The binder covers a largely nonpolar surface on a thioredoxin-like fold domain-containing protein from Helicobacter. Phenylalanines and methionines of the target's C-terminal helix lie beside loops bearing prolines and tyrosines, with a glutamate between them, and the hydrophobic N-terminal segment completes the site.

Target sequence: MKILKIYTICGSILIMTFFSACSEESDVGISQGKKLTSQYIQEAEDIDKESYAGLEDVFLDTKTIQGQESKITLLIFGKNRCGYCDKIKDDIKNSKSLQNTLKSHFLPYYINVSYAKNHLLQFQNTPESTLSTSTLMETYVKSPMRPTPTLIFLTPTGEVIYELPGYIPSNEILALLEYMQSQKWKGKDKDTISLEINESLRNAFMDFMKE

Starting design, a 72-residue minibinder: DEERERRERRYERAIEALAELREALPPEFLRPLPDSTEEELRAMDPDFLEYQVARRFRVHYGREAAAEFLRQ

Here is the predicted structure of the unmutated complex.
């Protein structure tokens, strides 16, 4: 019989409705255009940073997205009114292992696609470019429907190592980060990398199920 | 042989459980679990397919739901 019959009487779903924290583009008066434009740009940047409040020592400012030798750039794409975006951020807040790994071995960025920003990309051996937030997501997130959260792992030169569409729990996120910092992915094709990651995630899941 | 029959039953169970999840959850909660055809799902390693399904039960319905799926 169907497994879900037993679990249909789940309690309330408290997903989410939060503020719409959208910034709006505003036309400003000509005589104050530059001053008012700067104020609206700063308000948009302030609102975007609120999307990872409490994690400002983990996540870097998204104004400039960099690659560095010996580190992996991590893009976490999220949006407003996204329960699992909130859950992954809470998982990071509650895990010193995740925080330490992210700060030590990665260049982590949380990118809220509900806001329109320009991002300067500074990858090694690659001309600088500037992308809007929507173009940035379109460039890197290839999974159908572009779910949030989506994690994108990049080399120092900005090449995609792996795309994780959707949420996974904290212990599996840690296993994924450990795989990435191990550098086992170097020189392997994407199918092989995906198989190795799937095995690591499954092993972490099975360890959790044994507890 | 018996091994092929066991492997086929694993696929049938996982595909049926995935269909239950698709009916019960909004699509955004199942992505990127394969929106694959049955043929594409059967091309996966059965251990990985079962993990993909069991993880969704764990995330959305808790550890006991994942354990119930894995026992079957």
């Amino acid at each position: 019989m169907k497994i879900l019959k037993i679990y249909t009487i789940c309690g309330s779903i408290l997903i989410m409705t939060f503020f719409s924290a959208c910034s709006e583009e505003s036309d400003v008066g000509i005589s104050q255009g530059k001053k008012l434009t700067s104020q609206y740009i700063q308000e948009a940047e302030d609102i975007d940073k609120e999307s990872y409040a409490g994690l400002e020592d983990v996540f870097l400012d998204t104004k400039t997205i960099q690659g560095q030798e010996s580190k992996i750039t991590l893009l976490i794409f999220g949006k407003n009114r996204c329960g699992y975006c909130d859950k992954i951020k809470d998982d990071i807040k509650n895990s010193k292992s995740l925080q330490n790994t992210l700060k030590s071995h990665f260049l982590p960025y949380y990118i809220n696609v509900s806001y329109a920003k320009n991002h300067l990309l500074q990858f090694q051996n690659t001309p600088e470019s500037t992308l809007s937030t929507s173009t940035l997501m379109e460039t890197y997130v290839k999974s159908p429907m572009r779910p949030t959260p989506t994690l994108i792992f990049l080399t120092p030169t900005g090449e995609v190592i792996y795309e994780l569409p959707g949420y996974i729990p904290s212990n599996e996120i840690l296993a994924l980060l450990e795989y990435m910092q191990s550098q086992k992915w170097k020189g392997k094709d994407k199918d092989t990398i995906s198989l190795e990651i799937n095995e690591s995630l499954r092993n972490a899941f099975m360890d959790f199920m044994k507890e | 042989d018996e091994e092929r029959e066991r492997r086929e039953r694993r696929y049938e169970r996982a595909i049926e459980a995935l269909a239950e999840l698709r009916e019960a959850l909004p699509p955004e909660f199942l992505r990127p679990l394969p929106d694959s055809t049955e043929e594409e799902l059967r091309a996966m390693d059965p251990d990985f397919l079962e993990y993909q399904v069991a993880r969704r039960f764990r995330v959305h319905y808790g550890r006991e739901a994942a354990a119930e799926f894995l026992r079957q």

Structures and binding outcomes alike are computational estimates, and none has been measured. Each variant is compared with the parent, meaning the best design up to that point.

Arg58Leu alters a residue of binder helix 3 that lies against target Pro169, Phe205 and Phe208, hydrogen-bonds to Asn171 and forms a salt bridge with Glu172. After this change, the binder is predicted to hold the target about as tightly as the parent does. Leucine keeps the phenylalanine contacts, and binder Arg55 takes over the salt bridge, which may offset the lost polar bonds. The change is not retained.

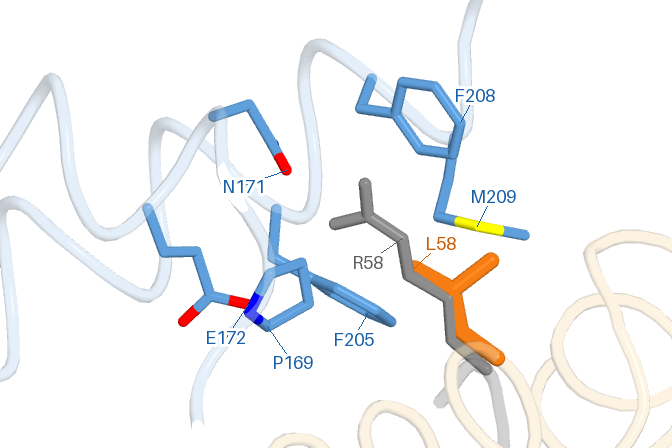
Arg58Leu is shown with the old side chain in gray, the new one in orange, and target residues including Glu172, Phe205 and Phe208 in blue. Here and below, any dashes link polar atoms that lie close in one sampled model; only those that persist from model to model count as bonds in the text.

Arg55Gln replaces a helix 3 arginine that touches target Ile168. This variant is computed to bind more strongly than the parent. Gln55 hydrogen-bonds to target Glu172 and rests against Phe205, while binder Arg56 gains a bond to the backbone of target Tyr167. A shorter, neutral amide probably fits well where a carboxylate borders nonpolar surface. The variant becomes the parent.

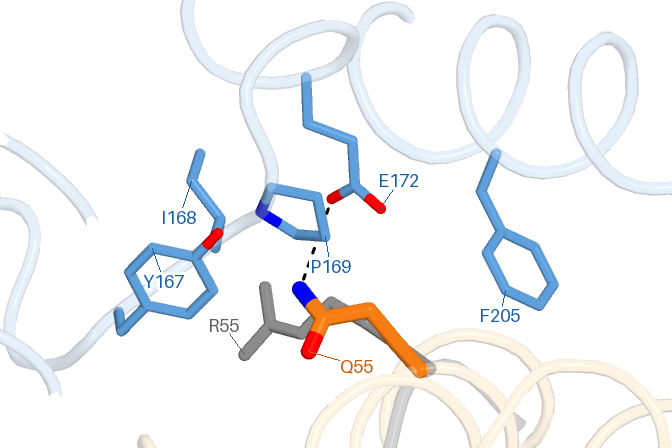
Arg55Gln is shown with target Ile168, Glu172 and Phe205.

Phe29His and Val59Ile together change a loop residue touching target Tyr84 and a helix 3 residue set among Tyr84, Tyr167 and Pro169. In the model, the pair renders the binder less sticky toward the target. His29 meets target Phe19 instead and Ile59 keeps the valine's partners, but hydrogen bonds to target Ile3 and Tyr7 disappear. Either change could be disturbing the fit, and neither is kept.

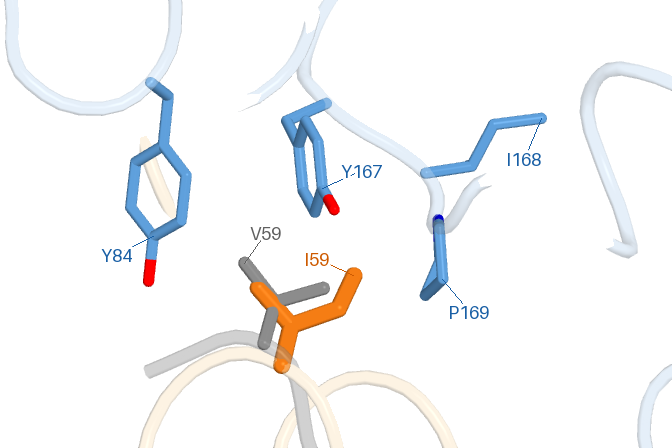
Val59Ile is shown among target Tyr84, Tyr167 and Pro169.

Ala65Val and Leu70Lys both fall in helix 4, where the alanine touches target Tyr7 and bonds to it through its backbone, and the leucine contacts Phe205. The double mutant is expected to bind far less avidly than the parent and is discarded. No reliable bound arrangement emerges. Crowding at Tyr7 and a charge placed beside Phe205 are both plausible causes.

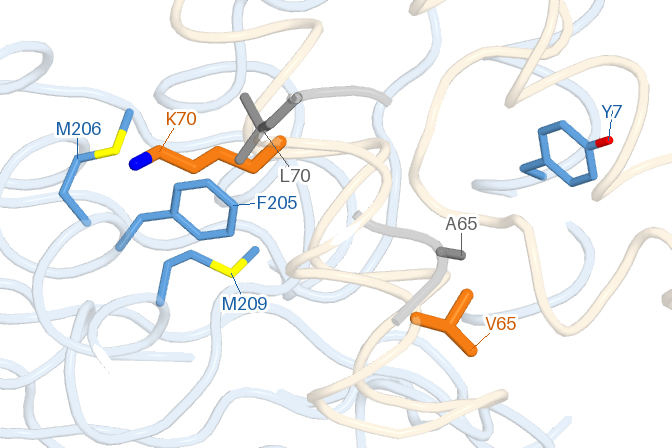
Ala65Val and Leu70Lys are shown with target Tyr7, Phe205, Met206 and Met209.

Tyr51Gly is combined with Tyr61Phe in helix 3. Tyr51 hydrogen-bonds to target Glu172 and lies along Leu201, Arg202 and Phe205, while Tyr61 touches target Leu4. By prediction, this looks like a far worse binder than the parent, and it is set aside. The model cannot place it with confidence. Glycine removes a well-embedded ring and tends to destabilize helices, making it the likelier cause, although the two changes are not separated.

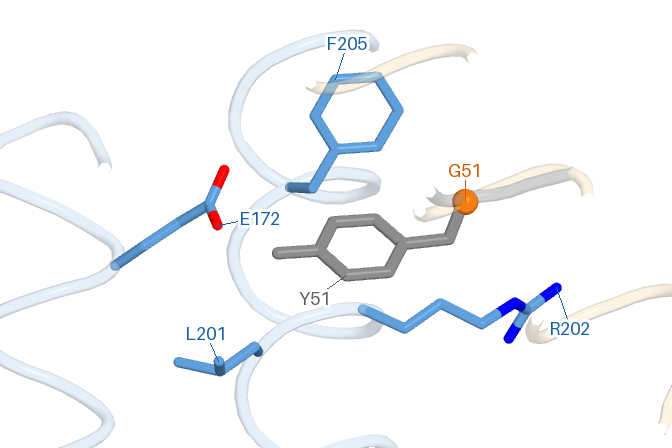
Tyr51Gly is overlaid on the parent's pose beside target Glu172, Leu201, Arg202 and Phe205.

Tyr51Trp changes the same tyrosine, this time with Phe57Leu at a helix 3 position touching target Ile3 and Leu4. The pair is predicted to leave the binder attached far less tightly and is not kept. The binder shifts on the target: Trp51 still meets the C-terminal helix but loses Glu172, and Leu57 finds no lasting partner. The missing hydroxyl at 51 and the smaller side chain at 57 may both contribute.

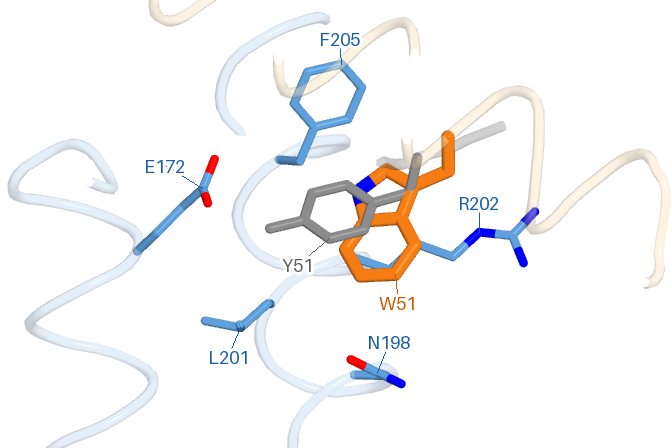
Tyr51Trp is shown with target Glu172, Asn198, Arg202 and Phe205.

Asp35Asn, at a loop position with no stable target contact, accompanies Arg58Tyr, which replaces the arginine paired with target Glu172. After these changes, the modelled hold on the target is about as tight as the parent's. Tyr58 lies against target Pro169, Phe205 and Phe208 without the arginine's polar bonds, suggesting that nonpolar contact is enough here. The parent stands.

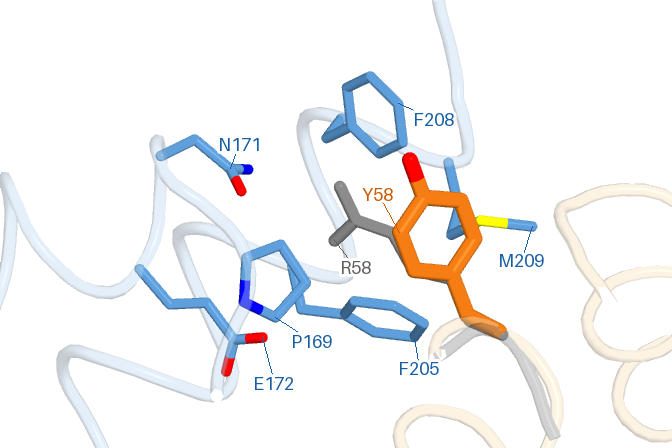
Arg58Tyr is shown with target Pro169, Glu172, Phe205 and Phe208.

Val59Phe alone changes the valine that sits among target Tyr84, Tyr167 and Pro169. This variant is computed to bind far more weakly than the parent and is dropped. It has no dependable placement on the target, plausibly because a phenyl ring is too large for the space that valine fills.

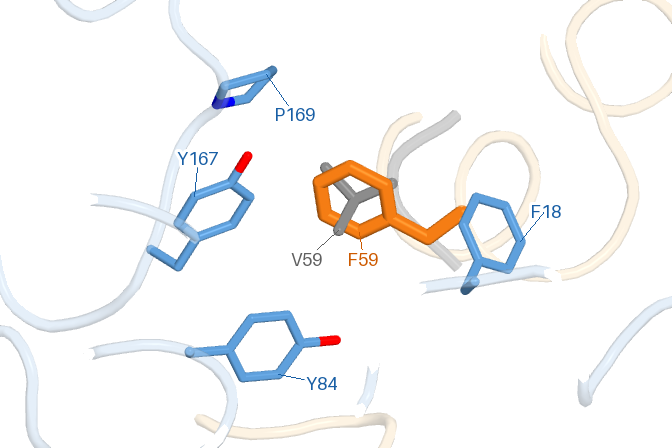
Val59Phe is shown with target Phe18, Tyr84, Tyr167 and Pro169.

Phe48Gln, at a helix 3 position touching target Asn198, is paired with Arg58Tyr, again replacing the arginine that bonds to Asn171 and Glu172. Together they render the binder stickier toward the target in the model. Gln48 hydrogen-bonds to the backbone of target Asn198 and reaches Arg202, while Tyr58 covers Pro169, Phe205 and Phe208. Binder Leu70 gains target Met206 and Met209, although bonds to Tyr7 and Tyr167 are lost. Because Arg58Tyr makes little difference alongside Asp35Asn, an amide suited to the polar surroundings of position 48 is a likely contributor, but it is not tested alone. Both changes are carried forward.

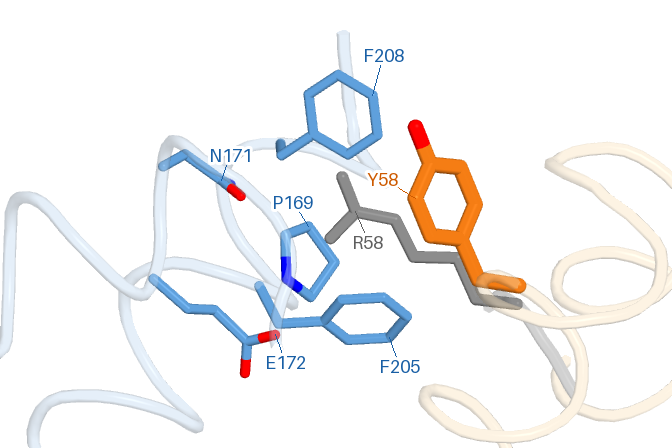
Arg58Tyr is shown beside target Pro169, Asn171, Phe205 and Phe208.

Ala54Leu enlarges a helix 3 residue facing target Phe205. According to the prediction, this mutant should bind less avidly than the parent. Leu54 reaches target Met206, but binder Ala66 and Leu70 lose their contacts with the methionines of that helix. The larger side chain may prop helix 4 away from the target, and alanine is retained.

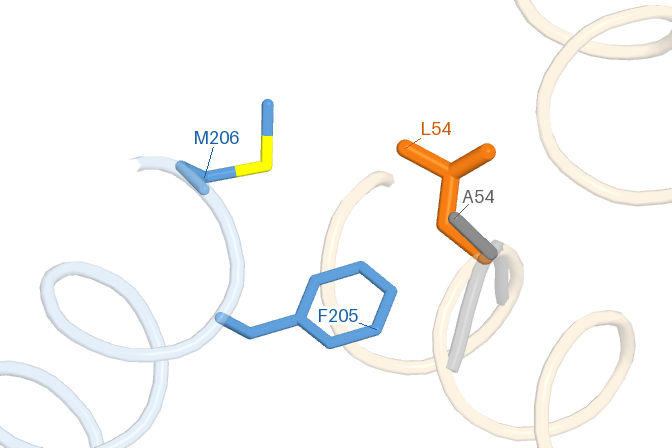
Ala54Leu is shown with target Phe205 and Met206, with the parent overlaid on the new pose.

Gln55Phe replaces the glutamine that now touches target Pro169 and Phe205 and hydrogen-bonds to Glu172. The modelled variant looks like a far worse binder than the parent. Phe55 contacts target Ile168, Pro169 and Glu172, and binder Val59 loses Pro169. The ring probably covers the carboxylate without offering it a hydrogen bond, and may also crowd the valine. Glutamine stays.

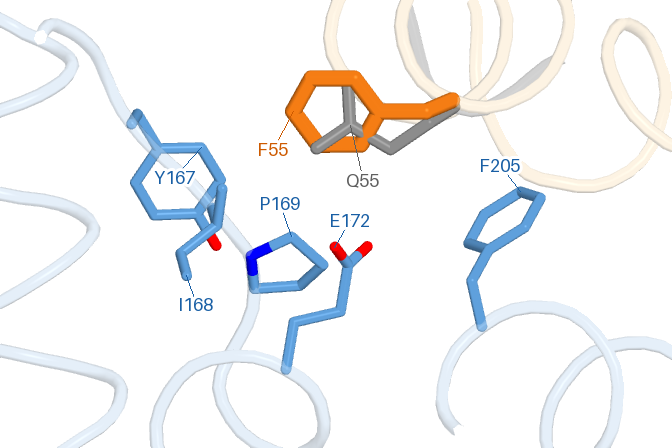
Gln55Phe is shown with target Ile168, Pro169, Glu172 and Phe205.

Phe29His and Asp35Gly change two loop residues, the first only grazing target Tyr84 and the second lacking a regular partner. They are expected to leave the binder attached about as tightly as before. His29 brushes target Lys79, Tyr84, Pro147 and Thr148, and binder Gln48 loses Arg202. Both changed positions appear peripheral, and the parent is unchanged.

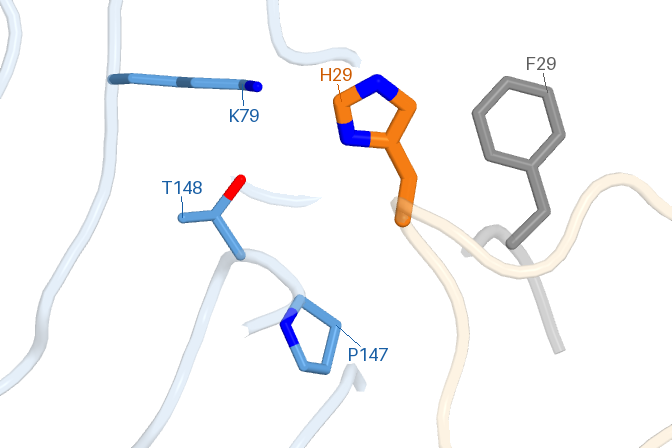
Phe29His is shown near target Lys79, Pro147 and Thr148, with the parent overlaid on the new pose.

Asp47Gln and Tyr51Gln change two helix 3 residues that touch target Arg202, the tyrosine also engaging Glu172, Leu201 and Phe205. After these changes, the binder is predicted to hold the target far more loosely than the parent does, and both are dropped. No trustworthy complex is obtained. Glutamine can hydrogen-bond but presumably cannot replace the ring's broad surface, and removing a negative charge near Arg202 may add to the cost.

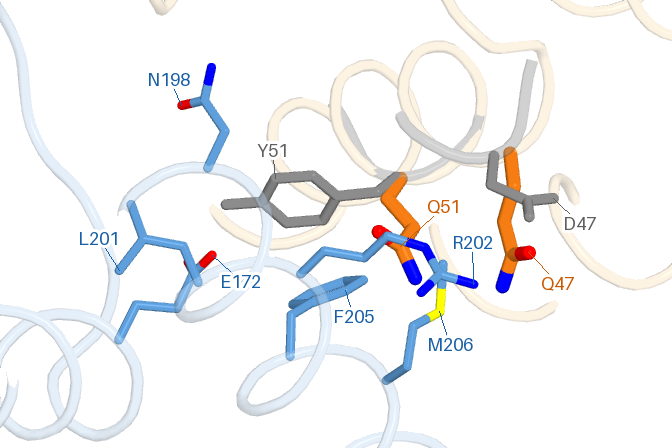
Asp47Gln and Tyr51Gln are overlaid on the parent's pose near target Glu172, Arg202 and Phe205.

Phe29His, at the position grazing target Tyr84, is combined with Arg31Leu, which replaces a loop arginine lying along target Pro165, Gly166 and Ile168. This variant is computed to bind more strongly than the parent. Leu31 settles against target Met145, Pro147 and Pro165, binder Pro32 gains Leu164 and Ile168, and binder Arg56 again bonds to the Tyr167 backbone. His29 makes no persistent contact, so a hydrophobic residue on a methionine and proline patch is the likelier explanation, though Arg31Leu is not tested alone. Both changes enter the parent.

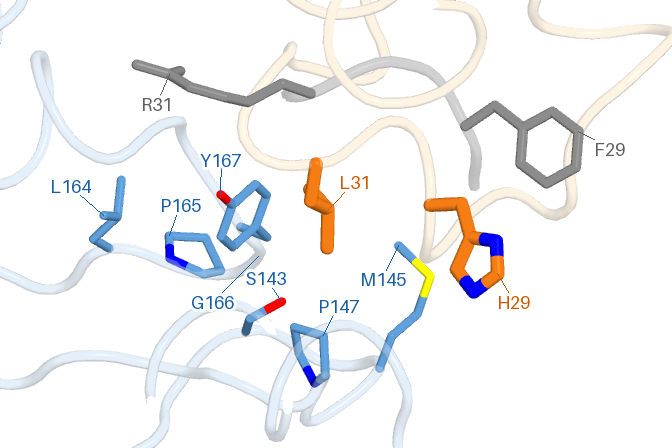
Arg31Leu and Phe29His are shown with target Met145, Pro147, Leu164 and Pro165.

Tyr51Lys replaces the tyrosine between target Glu172 and Phe205, and Arg63Met replaces a helix 4 arginine that hydrogen-bonds to the target backbone at Phe208, Met209 and Glu211. The pair renders the modelled binder far less sticky and is not kept. Its position on the target is left uncertain. Lysine lacks the flat aromatic face and methionine cannot donate the arginine's hydrogen bonds, so either could be responsible.

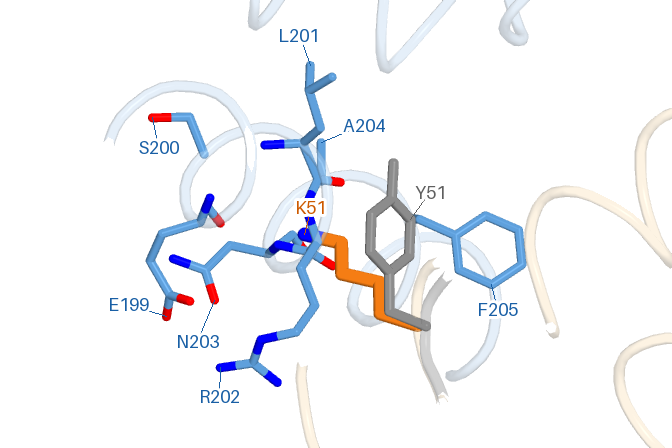
Tyr51Lys is overlaid on the parent's pose beside target Leu201, Arg202 and Phe205.

Glu68Ala shortens a helix 4 residue in glancing contact with target Ile3 and Tyr7. The mutant is predicted to bind much as the parent does. Ala68 has no regular partner, which suggests that the glutamate's light contacts contribute little. The change is not adopted.

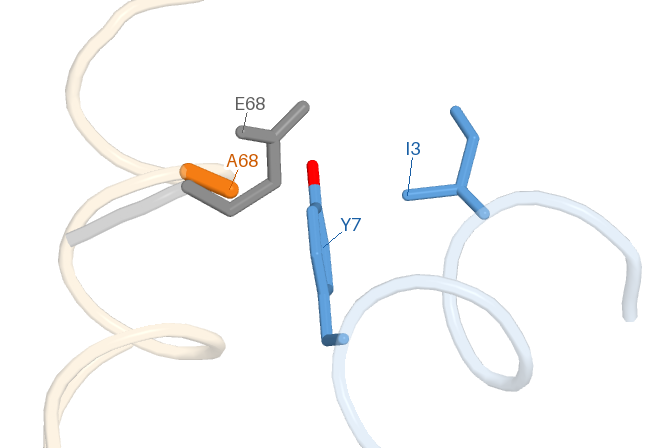
Glu68Ala is shown with target Ile3 and Tyr7.

Glu16Ala shortens a helix 1 residue that hydrogen-bonds to the backbone of target Met1. By computation, it looks like neither a better nor a worse binder than the parent. The bond disappears, but a bond to a chain end that is probably mobile and exposed to water may be worth little. Glutamate is retained.

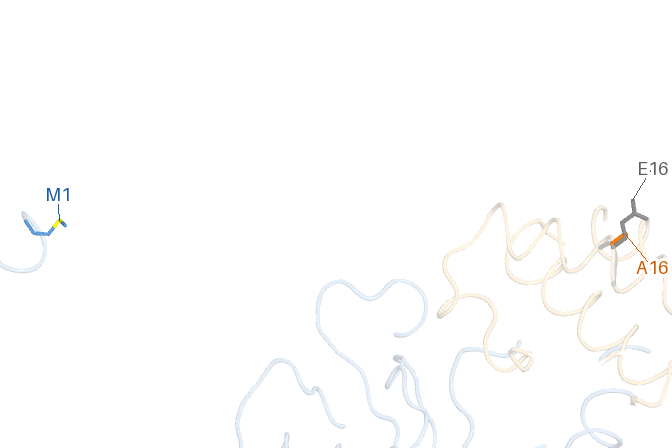
Glu16Ala is shown with target Met1.

Tyr58Trp changes the ring lying on target Pro169, Phe205 and Phe208, while Arg63Phe replaces the arginine bonded to the target's C-terminal backbone. Together they are expected to leave the binder attached far less tightly, and neither is kept. No convincing bound pose is found. Tryptophan may overfill a site that accepts arginine, leucine and tyrosine, or the loss of hydrogen bonding at 63 may dominate.

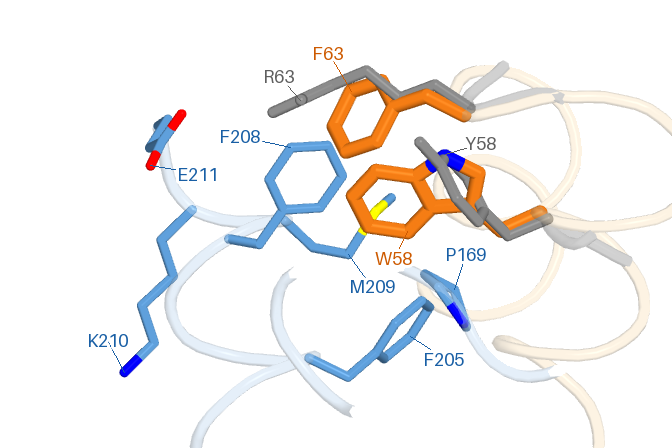
Tyr58Trp and Arg63Phe are overlaid on the parent's pose near target Pro169, Phe208, Met209 and Glu211.

The best design overall carries Phe29His, Arg31Leu, Phe48Gln, Arg55Gln and Arg58Tyr. It is predicted to bind far better than the starting design, and its interface is modelled with confidence.

Final sequence: DEERERRERRYERAIEALAELREALPPEHLLPLPDSTEEELRAMDPDQLEYQVAQRFYVHYGREAAAEFLRQ

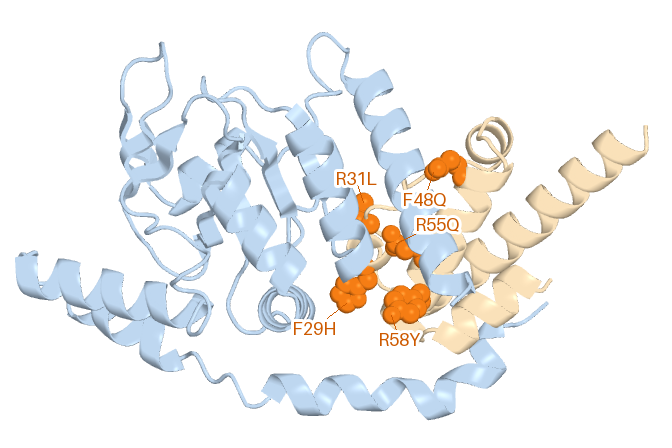
The final complex is shown with the target in pale blue, the binder in pale orange, and side chains that differ from the start as orange spheres.

The predictions favor a binder whose central helix covers target Pro169, Phe205 and Phe208 while supplying hydrogen bonds to Glu172. On the binder, this means tyrosine at 51 and glutamine at 55, with a side chain offering nonpolar contact at 58, where a salt bridge appears dispensable. Small residues suit the close approaches: alanine at 54, against target Phe205, and valine at 59, among target Tyr84, Tyr167 and Pro169.

Around this core, the favored design places an amide at 48 near target Asn198, leucine at 31 on the Met145 patch, phenylalanine at 57 against Ile3 and Leu4, arginine at 63 by the C-terminal backbone, and leucine at 70 on Met206 and Met209. These preferences, like that for Tyr51, rest on paired changes and are individually less certain. Binder positions 16, 35 and 68 appear tolerant of the substitutions tried. The predictions argue against added bulk at 54 or 59, a nonpolar ring at 55, and combinations that give up Tyr51 or Arg63.